Q: How does an antibody grip a helical surface where acids and bases crowd around a small hydrophobic patch? The target is flagellar protein FliT from Candidatus Manganitrophaceae, and the binder is an Fv with heavy (HC) and light (LC) chains, each numbered sequentially.

Target: MERSSAMGAEELIKEYEMFRVLTQQMLESVKNDEWDRIAEIGERREKRLKELMALDDTFMTDLSERARWSDLIRQCLEMNGEMQSLIEEKMGALQKNYNDGKKMFQAYHPHSGG

Starting design: VH: EVQLVESGGGLIQPGGSLRLSCAASGLTISSSRMSWVRQAPGKGLEWVSVIEGKGNTYYADSVKGRFTISRDNSKNTLYLQMNSLRAEDTAVYYCARDSGPLGSWGQGTLVTVSS VL: DIQMTQSPSSLSASVGDRVTITCQASQDVYFLVNWYQQKPGKAPKLLIYDADDLQTGVPSRFSGSGSGTDFTFTISSLQPEDIATYYCQQHYTIPLTFGQGTRLEIK

Here is the predicted structure of the unmutated complex.
Amino acid sequence: MERSSAMGAEELIKEYEMFRVLTQQMLESVKNDEWDRIAEIGERREKRLKELMALDDTFMTDLSERARWSDLIRQCLEMNGEMQSLIEEKMGALQKNYNDGKKMFQAYHPHSGG
Amino acid sequence: EVQLVESGGGLIQPGGSLRLSCAASGLTISSSRMSWVRQAPGKGLEWVSVIEGKGNTYYADSVKGRFTISRDNSKNTLYLQMNSLRAEDTAVYYCARDSGPLGSWGQGTLVTVSS
Amino acid sequence: DIQMTQSPSSLSASVGDRVTITCQASQDVYFLVNWYQQKPGKAPKLLIYDADDLQTGVPSRFSGSGSGTDFTFTISSLQPEDIATYYCQQHYTIPLTFGQGTRLEIK
């Protein structure tokens, strides 16, 4: 029943590759303000994450496989960070519009302050 | 429910121009990736063009320089301007919502380019 | 451009048969392959996306598998209403490309 550590490693690497590809598509959709596509990619990406979690205890002993796996993780983390920064920037613009409106309302109603 | 309705097809001579329209409901064109796909009579499917949510456009090599994809957000309508038409452009033209998978398609409009 | 080569070009099968159609990409497309059904005079309909995910409302007799360059579409028990042409399509890179189609008939 126990197989060599190499037998599961290629499957795990493939799942990380699939996750990376979806993450890249999601990043492109965030850059292009394609919110319906972001939602759909998110569902597809969640499916792959569940499959990754089912495989994540696979041990790798081959240095070239571990290097491939580590690089895929690095790419995903970099793209996630970029997406997070872009989403925060877009949300920051919305927050600024809200705060400017609140300042205008307070200036218009000085009687409540005084 | 997404609905896409193409129009503007017809018979045209080589070298002529047509503009196809795709009226959308159930989605917002301005924030959707939308593609045109064509199918020559008796033949398979061929991707033609895509417009991204921010407005970037891409084209198949066979139509680049002759076709222009665009949209009118106030009418929620996608367009394909086809110039310098050739016999090989004869096809049913479909618009499709493009999430990667092409999940919603119109019923198509026929363009016939014949002398 | 990524070429998608579909096999067979046509096939005949009986109601209840298991039907298998294959699609080969000219380079790695990971799992980013969709399958469409097109009935005569109608627009294509998405059945399977991302190699093995069933579109909402599609009967469970339809399935897909594969990754990389080799993909398989299966109808587990053919029904009369499944007469159609089936297309694979990669969506890894632009230009999006389709297989040439497989015309399916009932014997």

A: Every structure and outcome here is predicted, and none is measured. Each design is compared with the baseline, the best so far.

Q: Take HC p.Arg97Lys and p.Ser99Arg with LC p.Tyr30Ser and p.Asp52Gly. The old residues contact, respectively, target Asp36 and Glu40, Glu40 and Arg44, Glu17 and Val21, and Arg48. Gain, loss or wash?

A: A predicted loss, with no reliable pose. No single substitution can be blamed.

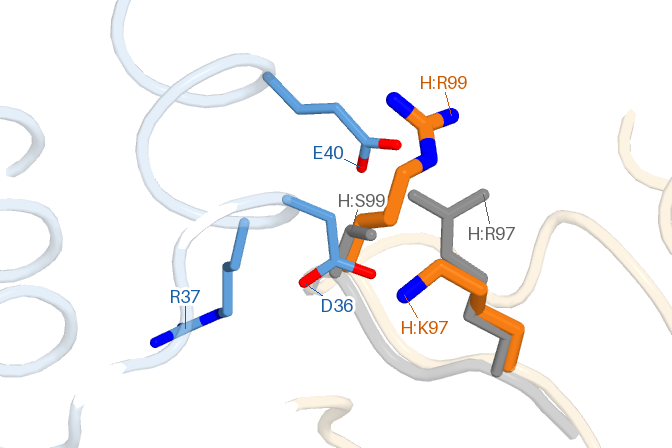
HC p.Ser99Arg and p.Arg97Lys are overlaid on the earlier pose near target Asp36, Arg37 and Glu40, with old side chains gray, new ones orange and target residues blue. Each close-up shows one of several predicted models, with close polar atoms joined by dashes; the text goes by what most predictions agree on, which may be fewer bonds.

Q: LC Asp53, in CDR-L2, forms a salt bridge with target Lys47. Is p.Asp53Glu a downgrade?

A: Yes, a predicted downgrade. The pose becomes uncertain despite the conserved charge, and the contacts don't explain why.

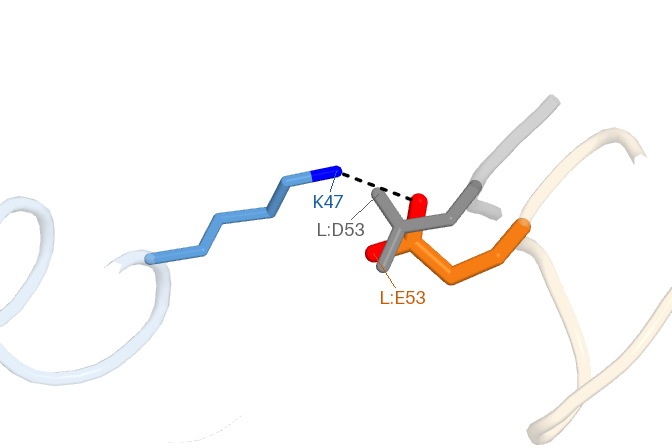
LC p.Asp53Glu is shown with target Lys47.

Q: HC Gly53, in CDR-H2, makes a backbone hydrogen bond to target Glu34. Does p.Gly53Gln hold on more tightly?

A: Seemingly not; its predicted grip loosens and its placement is unclear. This close backbone approach may leave little room for a side chain.

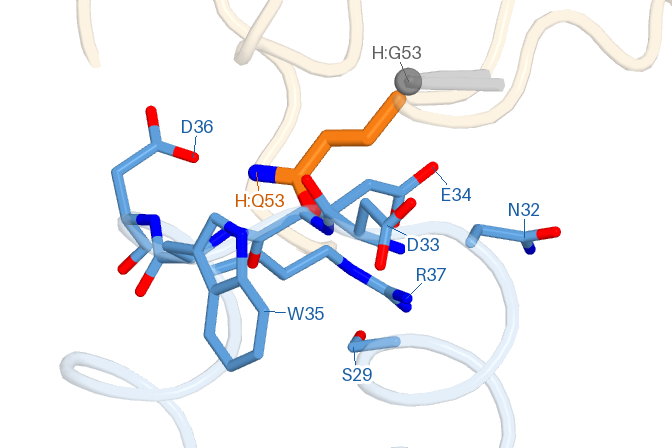
HC p.Gly53Gln is overlaid on the earlier pose near target Asn32, Asp33 and Glu34.

Q: LC Leu32, in CDR-L1, rests against target Val21. Should we expect p.Leu32Tyr to improve the binder?

A: No, expect a decline. No dependable pose emerges, perhaps because the ring is too bulky.

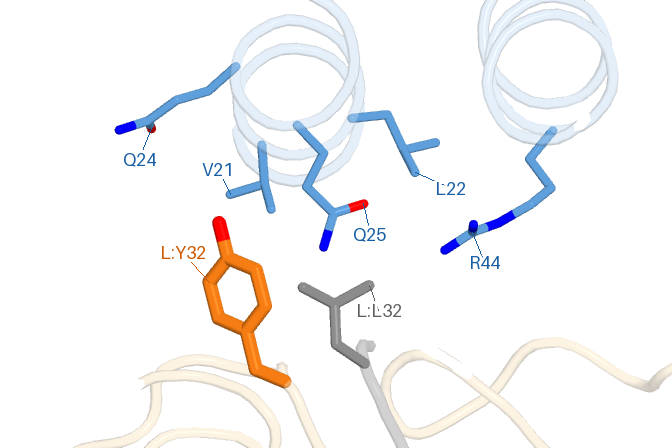
LC p.Leu32Tyr is shown with target Val21, Leu22 and Gln25.

Q: Rate HC p.Ser31Trp, p.Gly53Tyr and p.Ser99Gly with LC p.Asp52Glu. HC Ser31 grazes target Asp33 through Asp36, while the others bond to target Glu34, Glu40 and Arg44, and Arg48, respectively.

A: The set is predicted to hurt, leaving the pose unresolved. Crowding at HC position 53 is one possible cause.

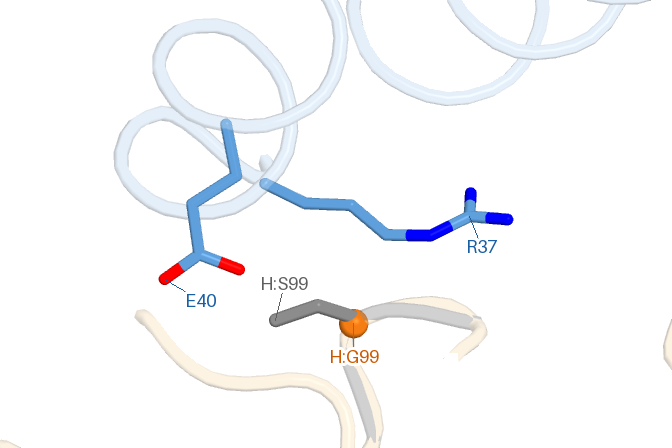
HC p.Ser99Gly is overlaid on the earlier pose near target Arg37 and Glu40.

Q: HC Ser32, in CDR-H1, hydrogen-bonds to target Asp36. Quick check on p.Ser32Gly: gain, loss or wash?

A: A predicted wash, so the baseline stays. HC Gly32 only brushes target Glu34, and HC Arg97 loses target Glu40. New bonds from the HC Ser31 backbone to target Asp36 and from HC Lys54 to target Asp33 may compensate.

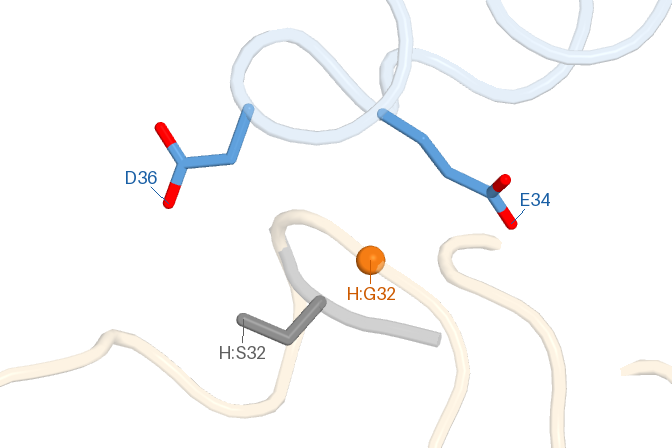
HC p.Ser32Gly is shown with target Glu34 and Asp36.

Q: HC Lys54 lies against target Lys31, Asn32 and Asp33, hydrogen-bonding to the first two, with target Lys90 nearby. Should p.Lys54Gly count as a downgrade?

A: Yes, in the prediction, which finds no trustworthy pose. Lost packing probably outweighs any relief of charge repulsion.

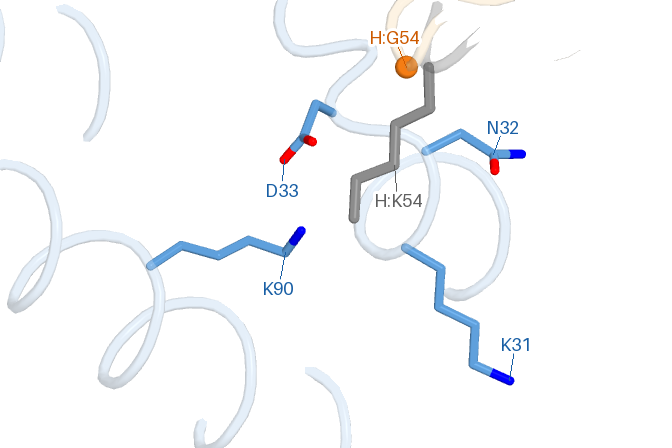
HC p.Lys54Gly is shown with target Lys31, Asn32, Asp33 and Lys90.

Q: Consider HC p.Ser32Ala, p.Arg33Thr, p.Gly53Ile and p.Lys54Arg. The originals touch target Asp36, Arg37, Glu34, and Lys31 through Asp33, respectively. Is the hold tighter?

A: Seemingly not; the modelled grip weakens and the pose is doubtful. Bulk at HC position 53 is again a suspect, though not isolated.

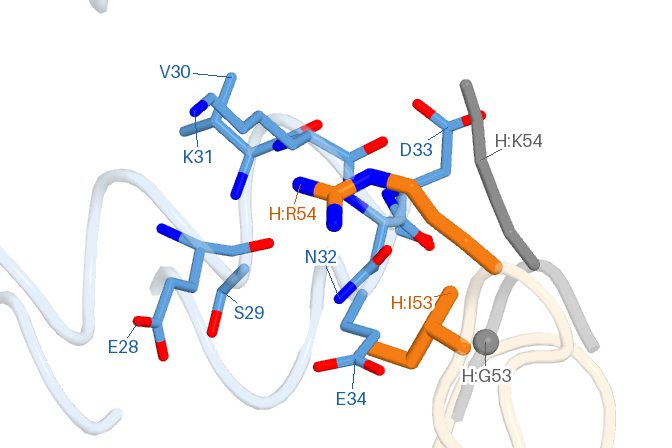
HC p.Lys54Arg and p.Gly53Ile are overlaid on the earlier pose near target Lys31 through Glu34.

Q: LC Phe31 nestles against target Met18, Leu22 and Arg48. Would p.Phe31Trp improve things?

A: No, a decline is expected, with no settled pose. The larger indole may not fit this patch.

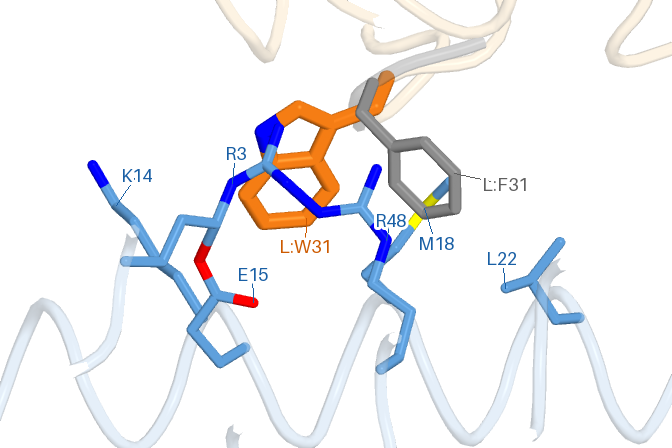
LC p.Phe31Trp is shown with target Met18, Leu22 and Arg48.

Q: HC Arg97, in CDR-H3, forms salt bridges with target Asp36 and Glu40. Does p.Arg97Asn help, hurt or do neither?

A: It is predicted to help, and becomes the baseline. HC Asn97 makes no lasting contact, and HC Ser99 loses its backbone bond to target Arg44. However, HC Arg33 now pairs with target Glu34 and HC Asp98 with target Arg37, which may more than repay those losses.

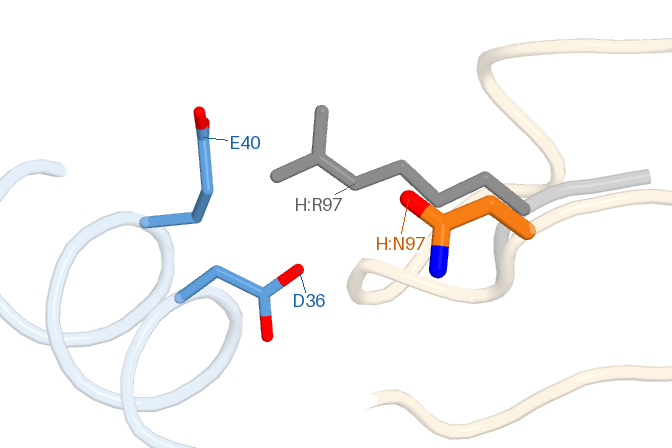
HC p.Arg97Asn is shown with target Asp36 and Glu40.

Q: Take HC p.Asp98Asn and p.Gly100Ser with LC p.Tyr30Phe and p.Phe31Trp. HC Asp98 pairs with target Arg37, HC Gly100 skims target Arg37 and Arg44, and the LC rings cover the patch around target Met18 and Val21. Gain, loss or wash?

A: A large predicted loss, without a credible pose. Removing the acid and repeating the tryptophan could both contribute.

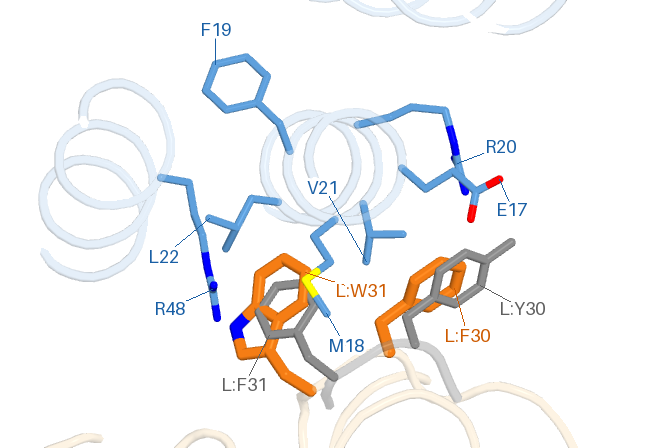
LC p.Phe31Trp and p.Tyr30Phe are shown with target Glu17, Met18, Val21, Leu22 and Arg48.

Q: Is combining HC p.Ser99Arg and p.Gly100Pro with LC p.Leu32Tyr and p.Asp52Ser a downgrade? HC Ser99 meets target Glu40 and LC Leu32 target Val21, while HC Gly100 grazes target Arg37 and Arg44, and LC Asp52 target Arg48.

A: Yes, a steep predicted downgrade, with uncertain docking. The tyrosine is unfavorable alone, and proline may distort CDR-H3, but their shares are unknown.

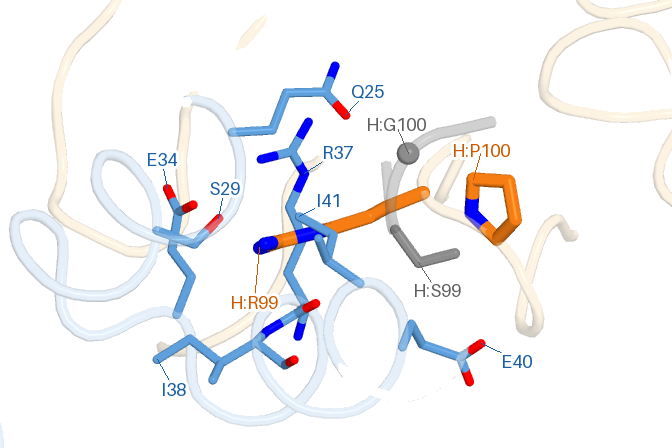
HC p.Ser99Arg and p.Gly100Pro are overlaid on the earlier pose near target Arg37, Glu40 and Ile41.

Q: HC Glu52, in CDR-H2, touches and hydrogen-bonds to target Asn32. Does p.Glu52Lys hold more tightly?

A: Seemingly yes, by prediction, and it is carried forward. HC Lys52 still lies against target Asn32, and both it and HC Arg33 form salt bridges with target Glu28. HC Ser99 regains its bond to target Arg44, though HC Lys54 stops packing against target Lys31. A positive charge probably suits this acidic neighborhood.

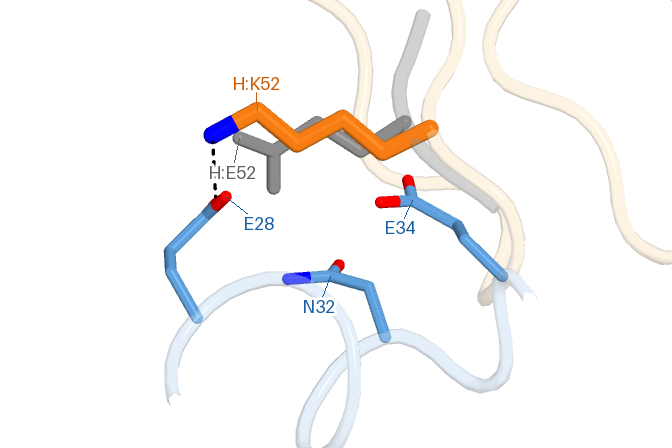
HC p.Glu52Lys is shown with target Glu28, Asn32 and Glu34.

Q: Should we expect improvement from HC p.Lys54Arg, p.Asn56Ser and p.Asn97Arg with LC p.Asp53Gln? HC Lys54 contacts target Asn32 and Asp33, HC Asn56 brushes target Asn32, HC Asn97 has no steady partner, and LC Asp53 pairs with target Lys47.

A: Yes, improvement is expected, making this the baseline. HC Arg54 adds a salt bridge to target Asp33, and the restored HC Arg97 recovers target Asp36 and Glu40. HC Ser56 remains peripheral, LC Gln53 gives up the salt bridge, and LC Phe31 trades target Leu22 for Lys14. The added charge pairs may explain the gain, but no substitution earns sole credit.

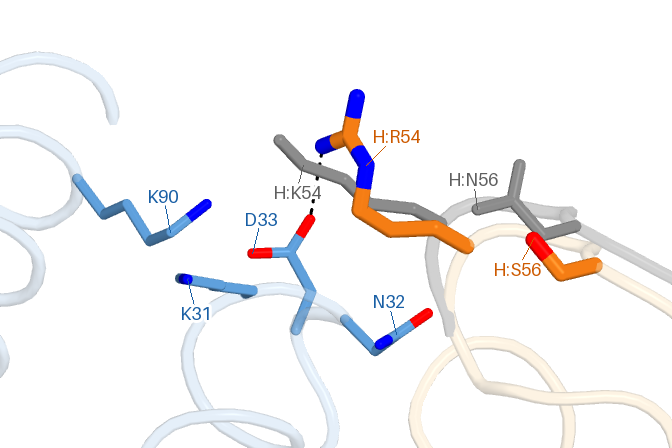
HC p.Lys54Arg and p.Asn56Ser are shown with target Lys31, Asn32, Asp33 and Lys90.

Q: HC Ser31 lightly touches target Asp33 through Asp36. How does p.Ser31Tyr rate?

A: Neutral in the prediction, so it is not kept. The tyrosine leans on target Trp35 and makes backbone bonds with target Trp35 and Asp36, so the contacts don't explain the lack of gain.

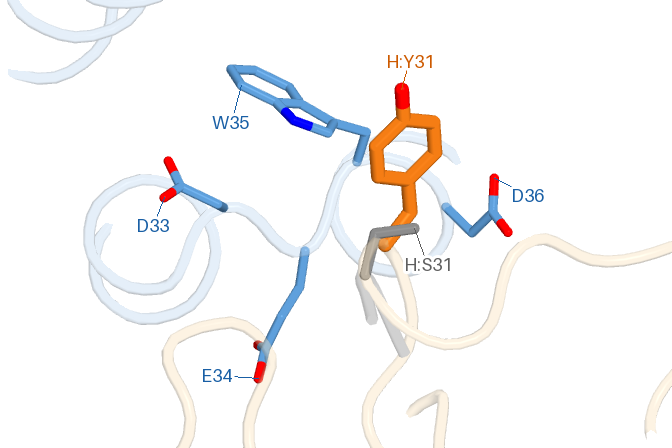
HC p.Ser31Tyr is shown with target Asp33, Glu34, Trp35 and Asp36.

Q: HC Lys52 pairs with target Glu28 and rests on target Asn32. Is p.Lys52Asn a gain, loss or wash?

A: A large predicted loss. Packing against target Asn32 survives, but HC positions 52 and 33 both lose target Glu28, and HC Asp98 loses its backbone bond to target Arg37. The lysine's charge and reach seem to support the surrounding network.

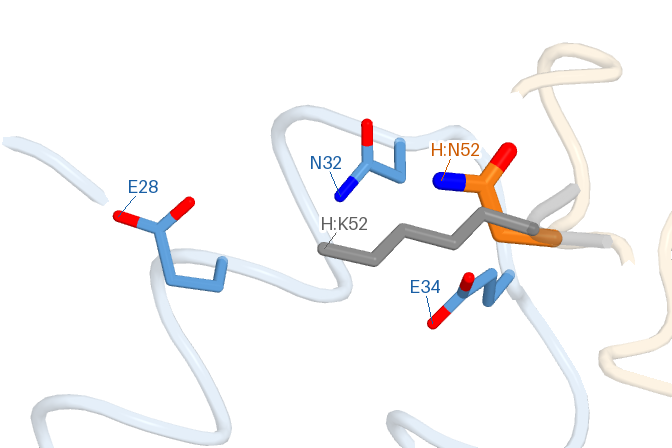
HC p.Lys52Asn is shown with target Glu28, Asn32 and Glu34.

Q: Which design is best overall?

A: The one carrying HC p.Glu52Lys, p.Lys54Arg and p.Asn56Ser with LC p.Asp53Gln, and the original HC Arg97. It is predicted to be far better than the start, with a confidently modelled interface.

Final design: VH: EVQLVESGGGLIQPGGSLRLSCAASGLTISSSRMSWVRQAPGKGLEWVSVIKGRGSTYYADSVKGRFTISRDNSKNTLYLQMNSLRAEDTAVYYCARDSGPLGSWGQGTLVTVSS VL: DIQMTQSPSSLSASVGDRVTITCQASQDVYFLVNWYQQKPGKAPKLLIYDADQLQTGVPSRFSGSGSGTDFTFTISSLQPEDIATYYCQQHYTIPLTFGQGTRLEIK

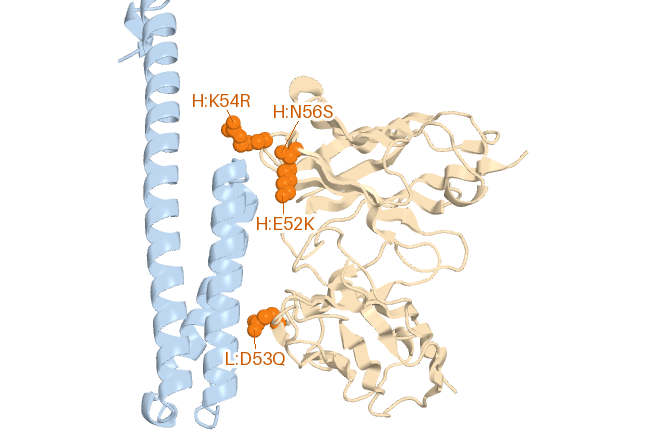
The final complex shows the target in pale blue and the binder in pale orange, with side chains that differ from the start as orange spheres.

Q: What does this target want from a binder?

A: The predictions favor long basic side chains at HC positions 33, 52 and 54, facing target Glu28, Asp33 and Glu34, with the clearest evidence for HC Lys52. HC Arg97 can pair with target Asp36 and Glu40, although its value seems to depend on context. The best design also keeps HC Ser99 against target Glu40 and sets LC Asp50 and Asp52 against target Arg44 and Arg48. LC Tyr30, Phe31, Leu32 and Tyr92 cover the patch around target Met18 and Val21.

The predictions disfavor adding a side chain at HC Gly53, stripping the one at HC position 54, enlarging LC Phe31 or Leu32, and placing glutamate at LC position 53.